The target is a DUF3108 domain-containing protein from Massilia, possibly just one domain of it.

Target sequence: MAEPPPPETEGDVATTRVPNTYRVTPPPSGRIDYRLTRSAPGGAPQDAGQASMAWRSDGNRYTVALDGVLGTLASDGRVDDAGIAPDRARRAVGTGQATTTFDRAAGTIMRAQGGADQLVPGSQDPASLLLQLAGIGLGDARQVKDELEFWVGGAGGAGVERYQVLGPERIETGAGPLDTVRLARMAEHGAPLLELWLAPQHAWMPVQLRLTDADGTVSTQTLAAIAIEAVQEE

Starting nanobody, numbered sequentially rather than by an antibody scheme: QVQLQESGGGLVQAGGSLRLSCAASGYYSFLYNSGWYRQAPGKEREFVAAISILGSTNYADSVKGRFTISRDNAKNTVYLQMNSLKPEDTAVYYCAASDGFDDTFDYWGQGTQVTVSS

The predicted pose of the binder on its target:
């Protein structure tokens, strides 16, 4: 019996599992101002300034900008049947920027440093993902359970990111205590730990983000102020 | 509706400095991409400087090395630091901004006067 050829070709990699689709209601436009803290490994949290998230949506297109524990990021694009649909994601890098382009006509996610990945429905970038998560909660809160799975075009290329839903948690914020749902990004050993706190009372927006680096440094951004636009209808 | 408010204009002697500010009003308004333009009497409005949401900057040749654009996203404000001012810099300075849906400036301030005496 002849042994089958080795399956090392792009065929197996090209059959990337398509992440789950979700019912998504994009959040209304708004902004969040955060207080930023940082603790050295084993140390107490210290004031580290401010962080922010600002976003707009008219129901067809969106923009979002972040400045905080995830770095300085911007994303813009459209809304489609799978929810938030990025066209362009940008990250500040030193004095310049890196751009990831979601080319829907070509069906590819073009990396800033060259190369391409497959674009699938529901693909996100690291900034747009925050709007997508809020939209999942708004679409049907029962979806926010167990694990959530996304195809994410990041700096090193696109891949599947999984978020474990850890359950309800009441947290203290600059605007008083809030009921939230805590999520944690599942990651390989040694990778940074990202945690998100989504607040149903605030359109399921992330009112707290925490990043724990491999060396144990913890950076946390916690809501200080929030405003969300009422939806305009005629 | 985004409204932009310039401040910091005035009269200054040649060689002096001024700092202009542009703030957007409203909680859900923010300066995605922003810039400064100027218009002297009888002349067309001309580009001065621009800054992207990520901090990338671009300048007109006539102001490079003398003017610096910067932004503070937490305050939703953009600044123009103008050093080594010349009489040729005399103009009304306008702030412009985009909400990010395209790369054009859709919102404009009412302008602030800068007058540089020799």
């Amino acid at each position: 019996m002849a042994e089958p050829p080795p399956p090392e070709t792009e065929g197996d990699v090209a059959t990337t599992r398509v992440p789950n689709t979700y019912r998504v209601t994009p959040p209304p436009s708004g902004r969040i101002d955060y207080r930023l803290t940082r603790s050295a490994p084993g140390g107490a949290p210290q004031d580290a300034g401010q962080a922010s998230m600002a976003w707009r949506s008219d129901g067809n297109r969106y923009t979002v900008a972040l400045d905080g524990v995830l770095g300085t990021l911007a994303s813009d694009g459209r809304v489609d049947d799978a929810g938030i649909a990025p066209d362009r994601a940008r990250r500040a890098v030193g004095t310049g920027q890196a751009t990831t382009t979601f080319d829907r006509a070509a069906g590819t996610i073009m990396r800033a440093q060259g190369g391409a990945d497959q674009l699938v429905p529901g693909s996100q970038d690291p900034a747009s993902l925050l709007l997508q998560l809020a939209g999942i909660g708004l679409g049907d809160a029962r979806q926010v359970k167990d694990e959530l799975e996304f195809w994410v075009g990041g700096a090193g290329g696109a891949g599947v990111e999984r978020y474990q839903v850890l359950g309800p948690e009441r947290i203290e914020t600059g605007a008083g205590p809030l009921d939230t749902v805590r999520l944690a990004r599942m990651a390989e050993h040694g990778a940074p730990l990202l945690e998100l706190w989504l607040a149903p009372q605030h359109a399921w927006m992330p009112v707290q983000l925490r990043l724990t680096d491999a060396d144990g440094t913890v950076s946390t951004q916690t809501l200080a102020a929030i405003a969300i636009e009422a939806v305009q209808e005629e | 509706q985004v409204q932009l408010q310039e401040s910091g204009g005035g009269l200054v002697q040649a060689g002096g400095s001024l700092r202009l500010s542009c703030a957007a009003s409203g909680y859900y308004s923010f300066l995605y991409n922003s810039g400064w333009y100027r218009q002297a009497p009888g002349k067309e409005r001309e580009f001065v400087a621009a800054i992207s949401i990520l901090g990338s900057t671009n300048y007109a040749d006539s102001v490079k090395g003398r003017f610096t654009i910067s932004r503070d996203n937490a305050k939703n404000t953009v600044y123009l630091q103008m050093n080594s001012l010349k009489p040729e810099d005399t103009a009304v300075y306008y702030c412009a901004a985009s909400d990010g849906f395209d790369d054009t400036f859709d919102y404009w301030g009412q302008g602030t006067q800068v007058t540089v005496s020799s």

All structures and binding outcomes here come from computation, and none has been measured.

## Trial 1: Positions 99 and 101

What does Asp99Pro/Phe101Asp do in the binder's CDR3 loop?

Result: The variant is predicted to bind far worse, so the starting design remains the reference. There, Asp99 and Phe101 both lie against target Arg56 and make backbone hydrogen bonds, to target Thr63 and Arg61 respectively. The variant cannot be placed reliably. Proline's rigidity or the loss of the aromatic ring could each be responsible.

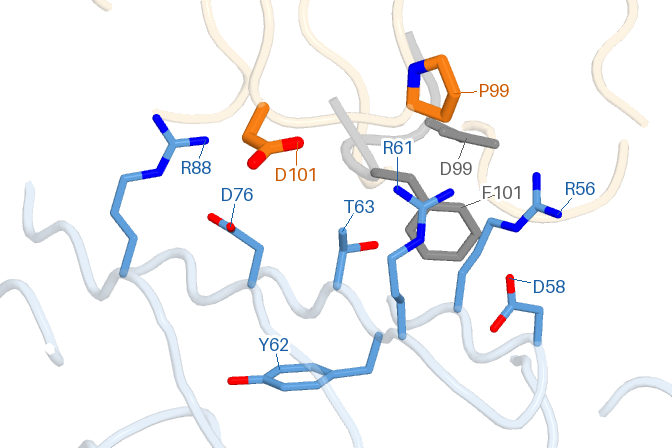
Asp99Pro/Phe101Asp overlaid on the earlier pose near target Arg56, Arg61 and Thr63, with old side chains gray, new ones orange and target residues blue. In every panel, a dashed line is a polar contact in that particular model; only those that persist from model to model count as bonds in the text.

## Trial 2: Position 101

How does Phe101Glu fare alone?

Result: It is predicted to bind worse and is dropped. The ring covered target Arg56, Asp58, Arg61, Tyr62 and Thr63, whereas glutamate yields no dependable pose. Despite the arginines, this patch seems to prefer a nonpolar surface to a negative charge.

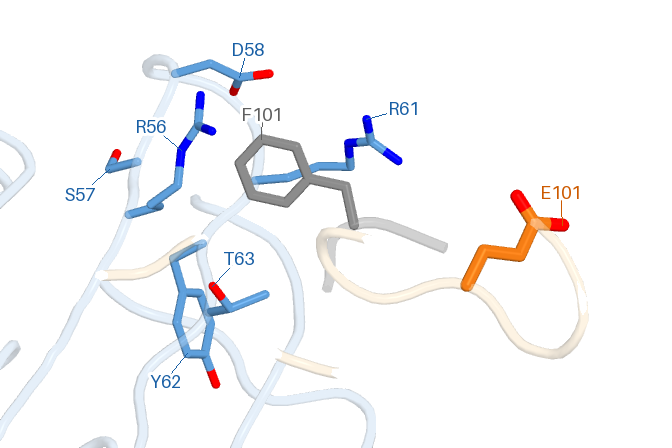
Phe101Glu overlaid on the earlier pose beside target Arg56, Asp58 and Arg61.

## Trial 3: Positions 28 and 101

What about Tyr28Ala/Phe101Thr, spanning CDR1 and CDR3?

Result: The pair is predicted to bind worse, and the reference stands. Tyr28 rested on target Ser29, Gly30 and Glu229. With both rings removed, the pose is uncertain. Lost packing is a plausible cause, but neither swap can be singled out.

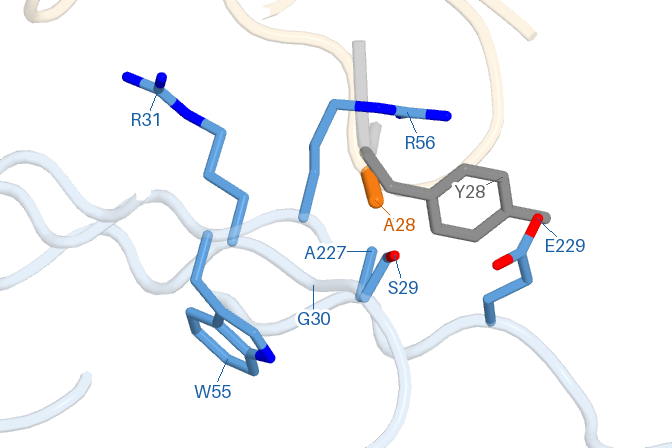
Tyr28Ala near target Ser29, Gly30 and Glu229.

## Trial 4: Position 28

Does Tyr28Phe, which removes only a hydroxyl, make a difference?

Result: Predicted binding is about the same, so Tyr28 stays. The ring keeps target Glu229 but trades Ser29 and Gly30 for Ala227 and Ile228. The hydroxyl appears dispensable.

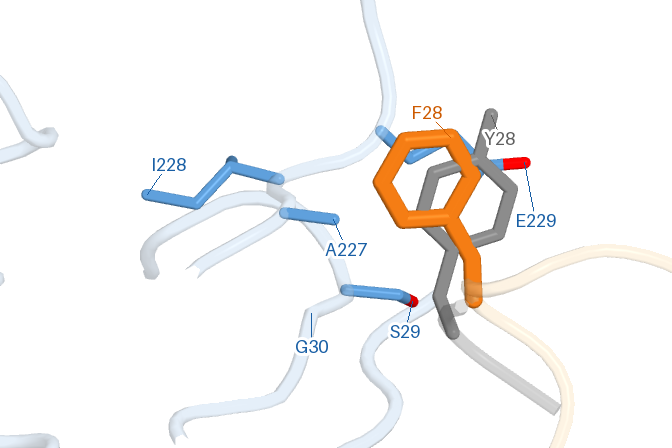
Tyr28Phe with target Ser29, Gly30, Ala227, Ile228 and Glu229.

## Trial 5: Position 103

What follows from Asp103Ile in CDR3?

Result: This design is predicted to bind worse and is set aside. Asp103 formed a salt bridge with target Arg88, which isoleucine cannot do, and no reliable pose emerges. A greasy, branched side chain may be ill suited to this charged spot.

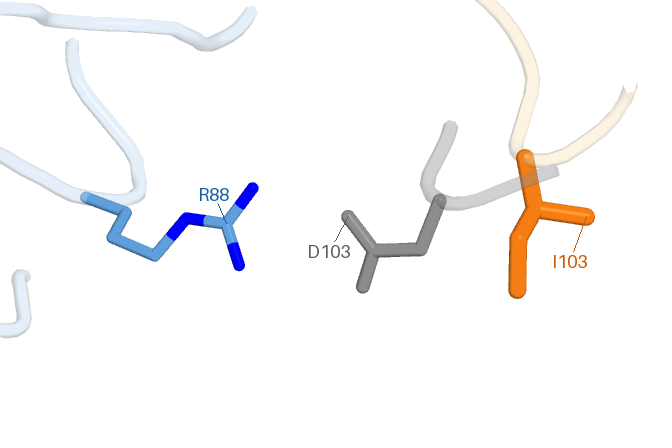
Asp103Ile beside target Arg88.

## Trial 6: Position 107

How does the binder respond to Tyr107Pro at the end of CDR3?

Result: Predicted binding hardly changes, and the reference holds. Tyrosine only grazed target Arg56, and proline makes no lasting contact. The bridge from binder Asp103 to target Arg88 also disappears, so its loss alone probably does not explain trial 5.

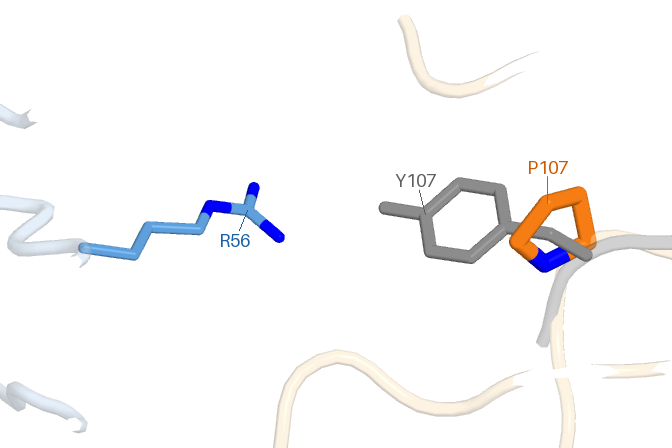
Tyr107Pro near target Arg56.

## Trial 7: Position 107

And Tyr107His, with a smaller, more polar ring?

Result: The prediction is again level with the reference, which is retained. Histidine has no consistent target contact, suggesting that tyrosine's brush with target Arg56 contributes little.

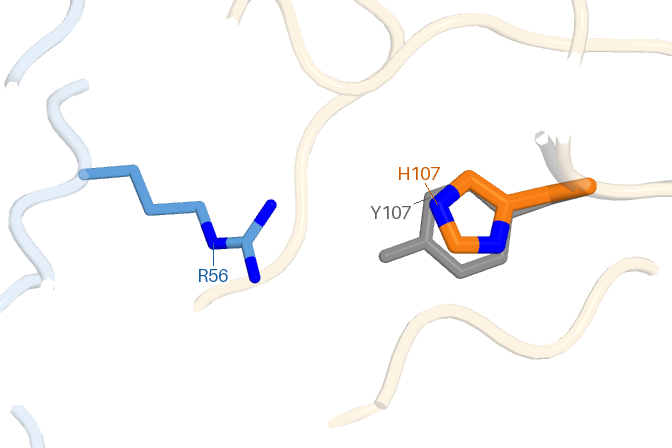
Tyr107His near target Arg56.

## Trial 8: Position 54

What happens when Leu54Ile moves a side-chain branch in CDR2?

Result: The variant is predicted to bind better and becomes the reference. Isoleucine keeps leucine's contacts with target Thr72, Leu73, Arg90, Arg91 and Gln97, and adds Ala92. Nearby, binder Ile53 reaches target Ala74 and binder Ser56 hydrogen-bonds to target Gln97, although binder Tyr32 loses its bond to target Arg90. The loop may simply settle more comfortably.

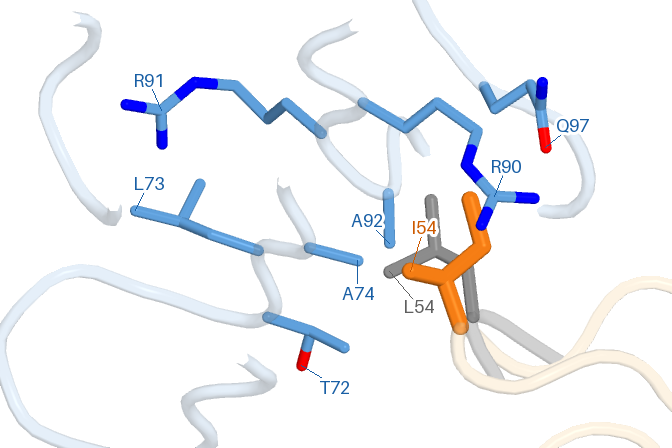
Leu54Ile among target Thr72, Leu73, Arg90, Ala92 and Gln97.

## Trial 9: Positions 27 and 33

How does Tyr27Phe/Asn33Pro play out in CDR1?

Result: Together they are predicted to bind better, and both carry forward. Tyr27 scarcely reached target Ala227, while Phe27 packs against it and against target Ser29, Gly30, Arg56 and Glu229, partly replacing binder Tyr28. Position 33 has no stable target contact before or after. The ring's broader packing could help, as could a loop stiffened by proline, and this trial cannot separate them.

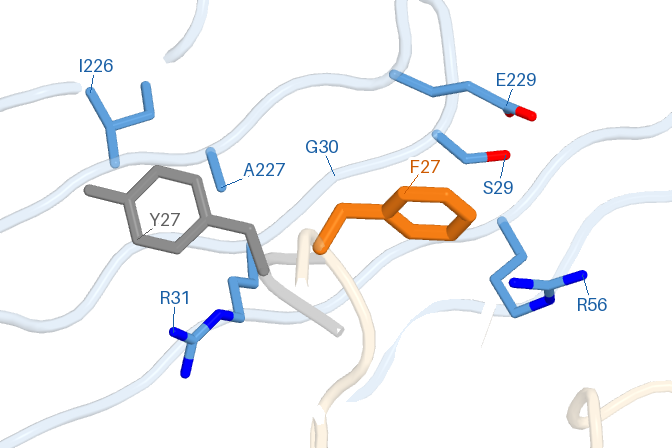
Tyr27Phe with target Ser29, Gly30, Arg56, Ala227 and Glu229.

## Trial 10: Position 101

What does Phe101Leu, nonpolar but not aromatic, do to this reference?

Result: It is predicted to bind worse, so Phe101 stays. Leucine leaves the ring's patch around target Arg56, Arg61 and Tyr62 for Ala74, Ser75 and Asp76, with a backbone hydrogen bond to Arg90. Binder Asp99 trades a backbone bond to target Arg56 for a salt bridge. Here the new contacts apparently fail to repay those surrendered.

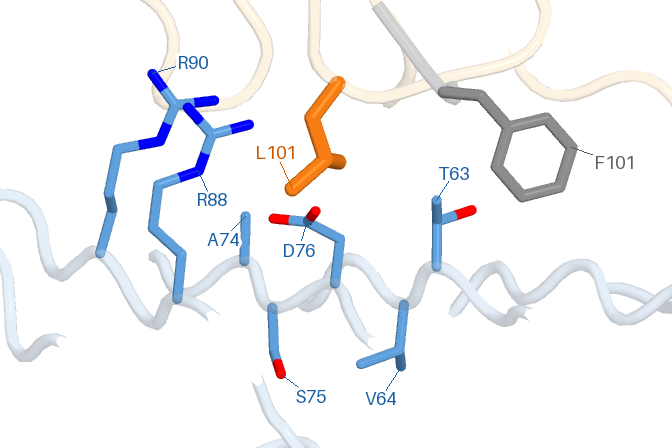
Phe101Leu near target Ala74, Asp76 and Arg90, with the old binder overlaid on the new pose.

## Trial 11: Position 53

How does Ile53Leu compare in CDR2?

Result: The variant is predicted to bind worse and is discarded. Isoleucine touched target Ala65 and Ala74, but leucine keeps only Ala74, and binder Tyr32 loses a hydrogen bond to the backbone of target Arg56. The two side chains are equal in size, so shape probably matters against these small alanines.

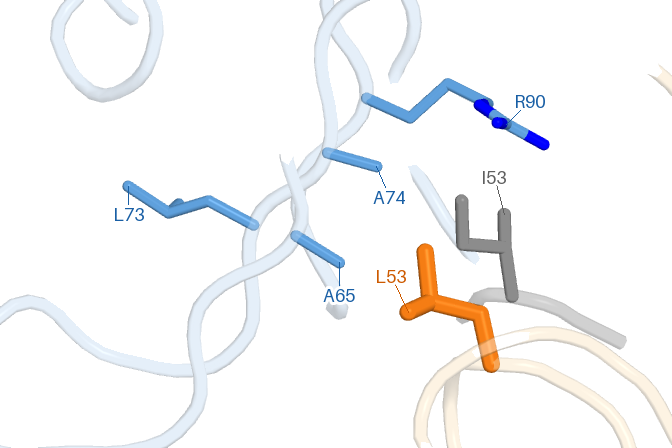
Ile53Leu near target Ala65 and Ala74.

## Trial 12: Position 32

What is the effect of Tyr32His in CDR1?

Result: With histidine the design is predicted to bind worse, and Tyr32 is kept. Tyrosine packed against target Ala54, Arg56 and Thr63 and hydrogen-bonded to the backbone of all three. Histidine merely skims Arg56, probably lacking the reach to sustain that network.

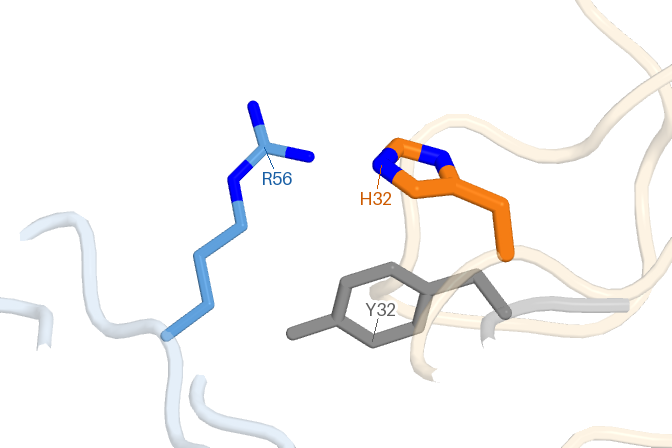
Tyr32His near target Arg56, with the old binder overlaid on the new pose.

## Trial 13: Position 54

What does Ile54Ser, a small polar replacement in CDR2, bring?

Result: This one is predicted to bind better and takes over as the reference. The pose shifts. Position 54 leaves target Thr72, Leu73 and Arg90, keeps Ala92, and meets Thr95 and Gly96, hydrogen-bonding to the Thr95 backbone. A small polar residue plausibly suits this loop's exposed backbone. Binder Leu31 also moves onto target Leu66 and Thr72, so the gain may reflect the whole rearrangement.

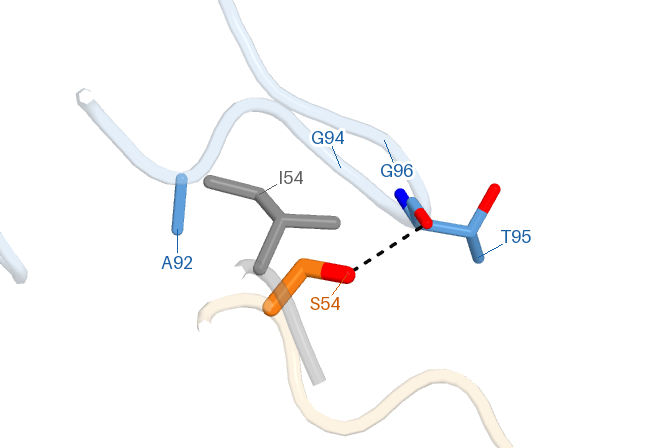
Ile54Ser near target Ala92, Thr95 and Gly96, with the old binder overlaid on the new pose.

## Trial 14: Position 29

How does the binder take Ser29Ile in CDR1?

Result: It is predicted to bind far worse, leaving the reference unchanged. Serine only lightly touched target Ala54 and Ala65, and isoleucine gives no trustworthy pose. Such faint contacts do not explain the drop, though the extra bulk may crowd the interface or distort the loop.

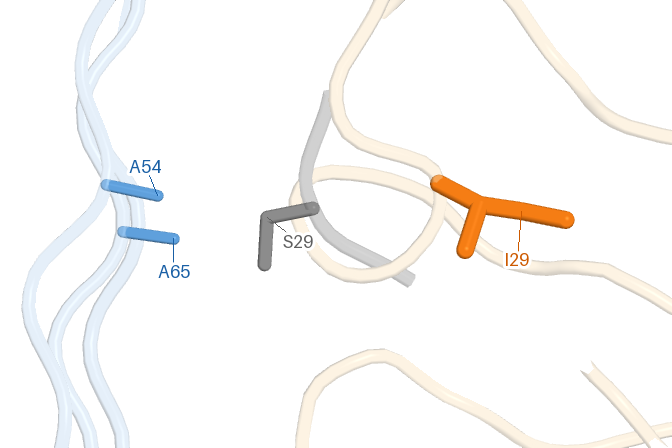
Ser29Ile near target Ala54 and Ala65.

## Trial 15: Position 107

What comes of Tyr107Leu in CDR3?

Result: The design is predicted to bind better and is the new reference. Tyr107 had by now gained a hydrogen bond to target Arg56, whereas leucine makes no persistent contact. Binder Tyr32 also shifts from target Thr63 and Ser75 toward Ala65. The contacts do not account for the gain, which may be indirect.

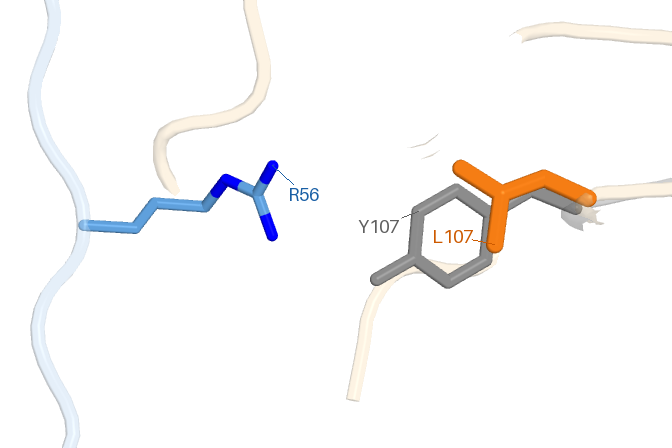
Tyr107Leu near target Arg56.

## Trial 16: Position 101

How does Phe101Leu fare with Ser54 and Leu107 in place?

Result: This time it is predicted to bind better, and it is kept. Phenylalanine lay on target Arg61, Tyr62, Thr63 and Asp76, with a backbone bond to Arg88. Leucine takes up the site seen in trial 10, including the backbone bond to Arg90, but now also packs against Arg88, Ala89 and Arg90. Binder Tyr32 regains target Thr63 and Ser75. The intervening swaps probably let leucine fit more fully, showing how a swap's value can depend on its background.

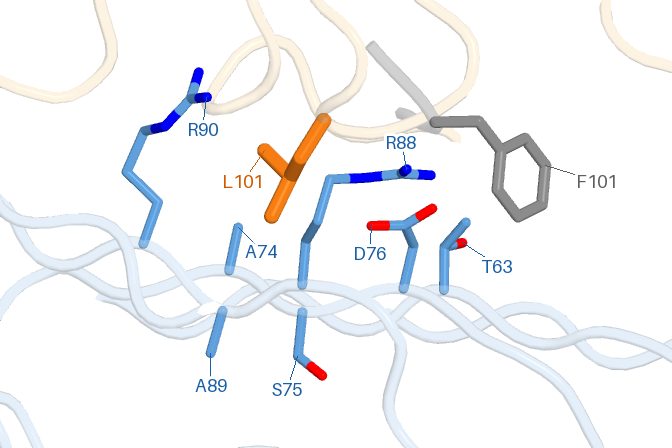
Phe101Leu with target Ala74, Ser75, Asp76, Arg88, Ala89 and Arg90.

## The design and its target

The best design overall comes from trial 16 and carries Tyr27Phe/Asn33Pro/Leu54Ser/Phe101Leu/Tyr107Leu. It is predicted to bind far better than the start, with a confidently modelled interface.

Its sequence: QVQLQESGGGLVQAGGSLRLSCAASGFYSFLYPSGWYRQAPGKEREFVAAISISGSTNYADSVKGRFTISRDNAKNTVYLQMNSLKPEDTAVYYCAASDGLDDTFDLWGQGTQVTVSS

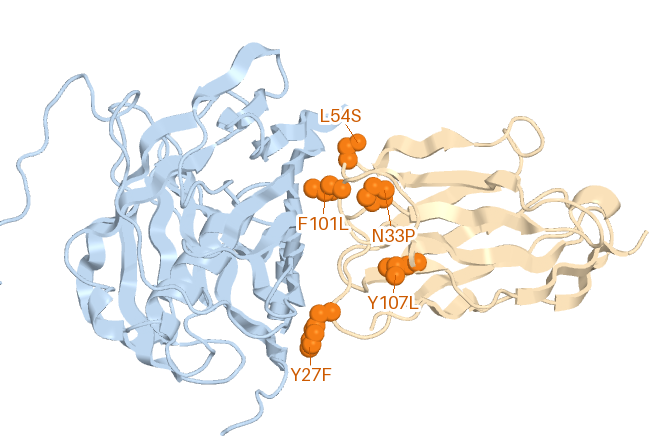
The final complex, with the target pale blue, the binder pale orange and side chains that differ from the start as orange spheres.

The predictions favor nonpolar and aromatic side chains laid across the target's strands. Binder Phe27 covers target Ser29 to Arg31, Arg56 and Ala227, while binder Leu31 rests on target Ala65 and Thr72. Binder Tyr32 packs on target Thr63 and Ala74 and bonds to the backbone of Val64 and Ser75. Binder Ile53 lies against target Thr72, Leu73, Arg90 and Ala92. Position 101 wants a sizeable hydrophobic residue, with leucine preferred only in the later background.

Polar contacts complete the modelled interface. Binder Ser54 and Ser56 bond to the backbone of target Thr95, and binder Asp99 and Asp103 form salt bridges with target Arg56 and Arg90, respectively. Leucine is favored at binder position 107 without a direct contact.

On the binder, the predictions argue against isoleucine at 29 or 103, histidine at 32, leucine at 53, a negative charge at 101, and stripping the rings from 28 and 101 together.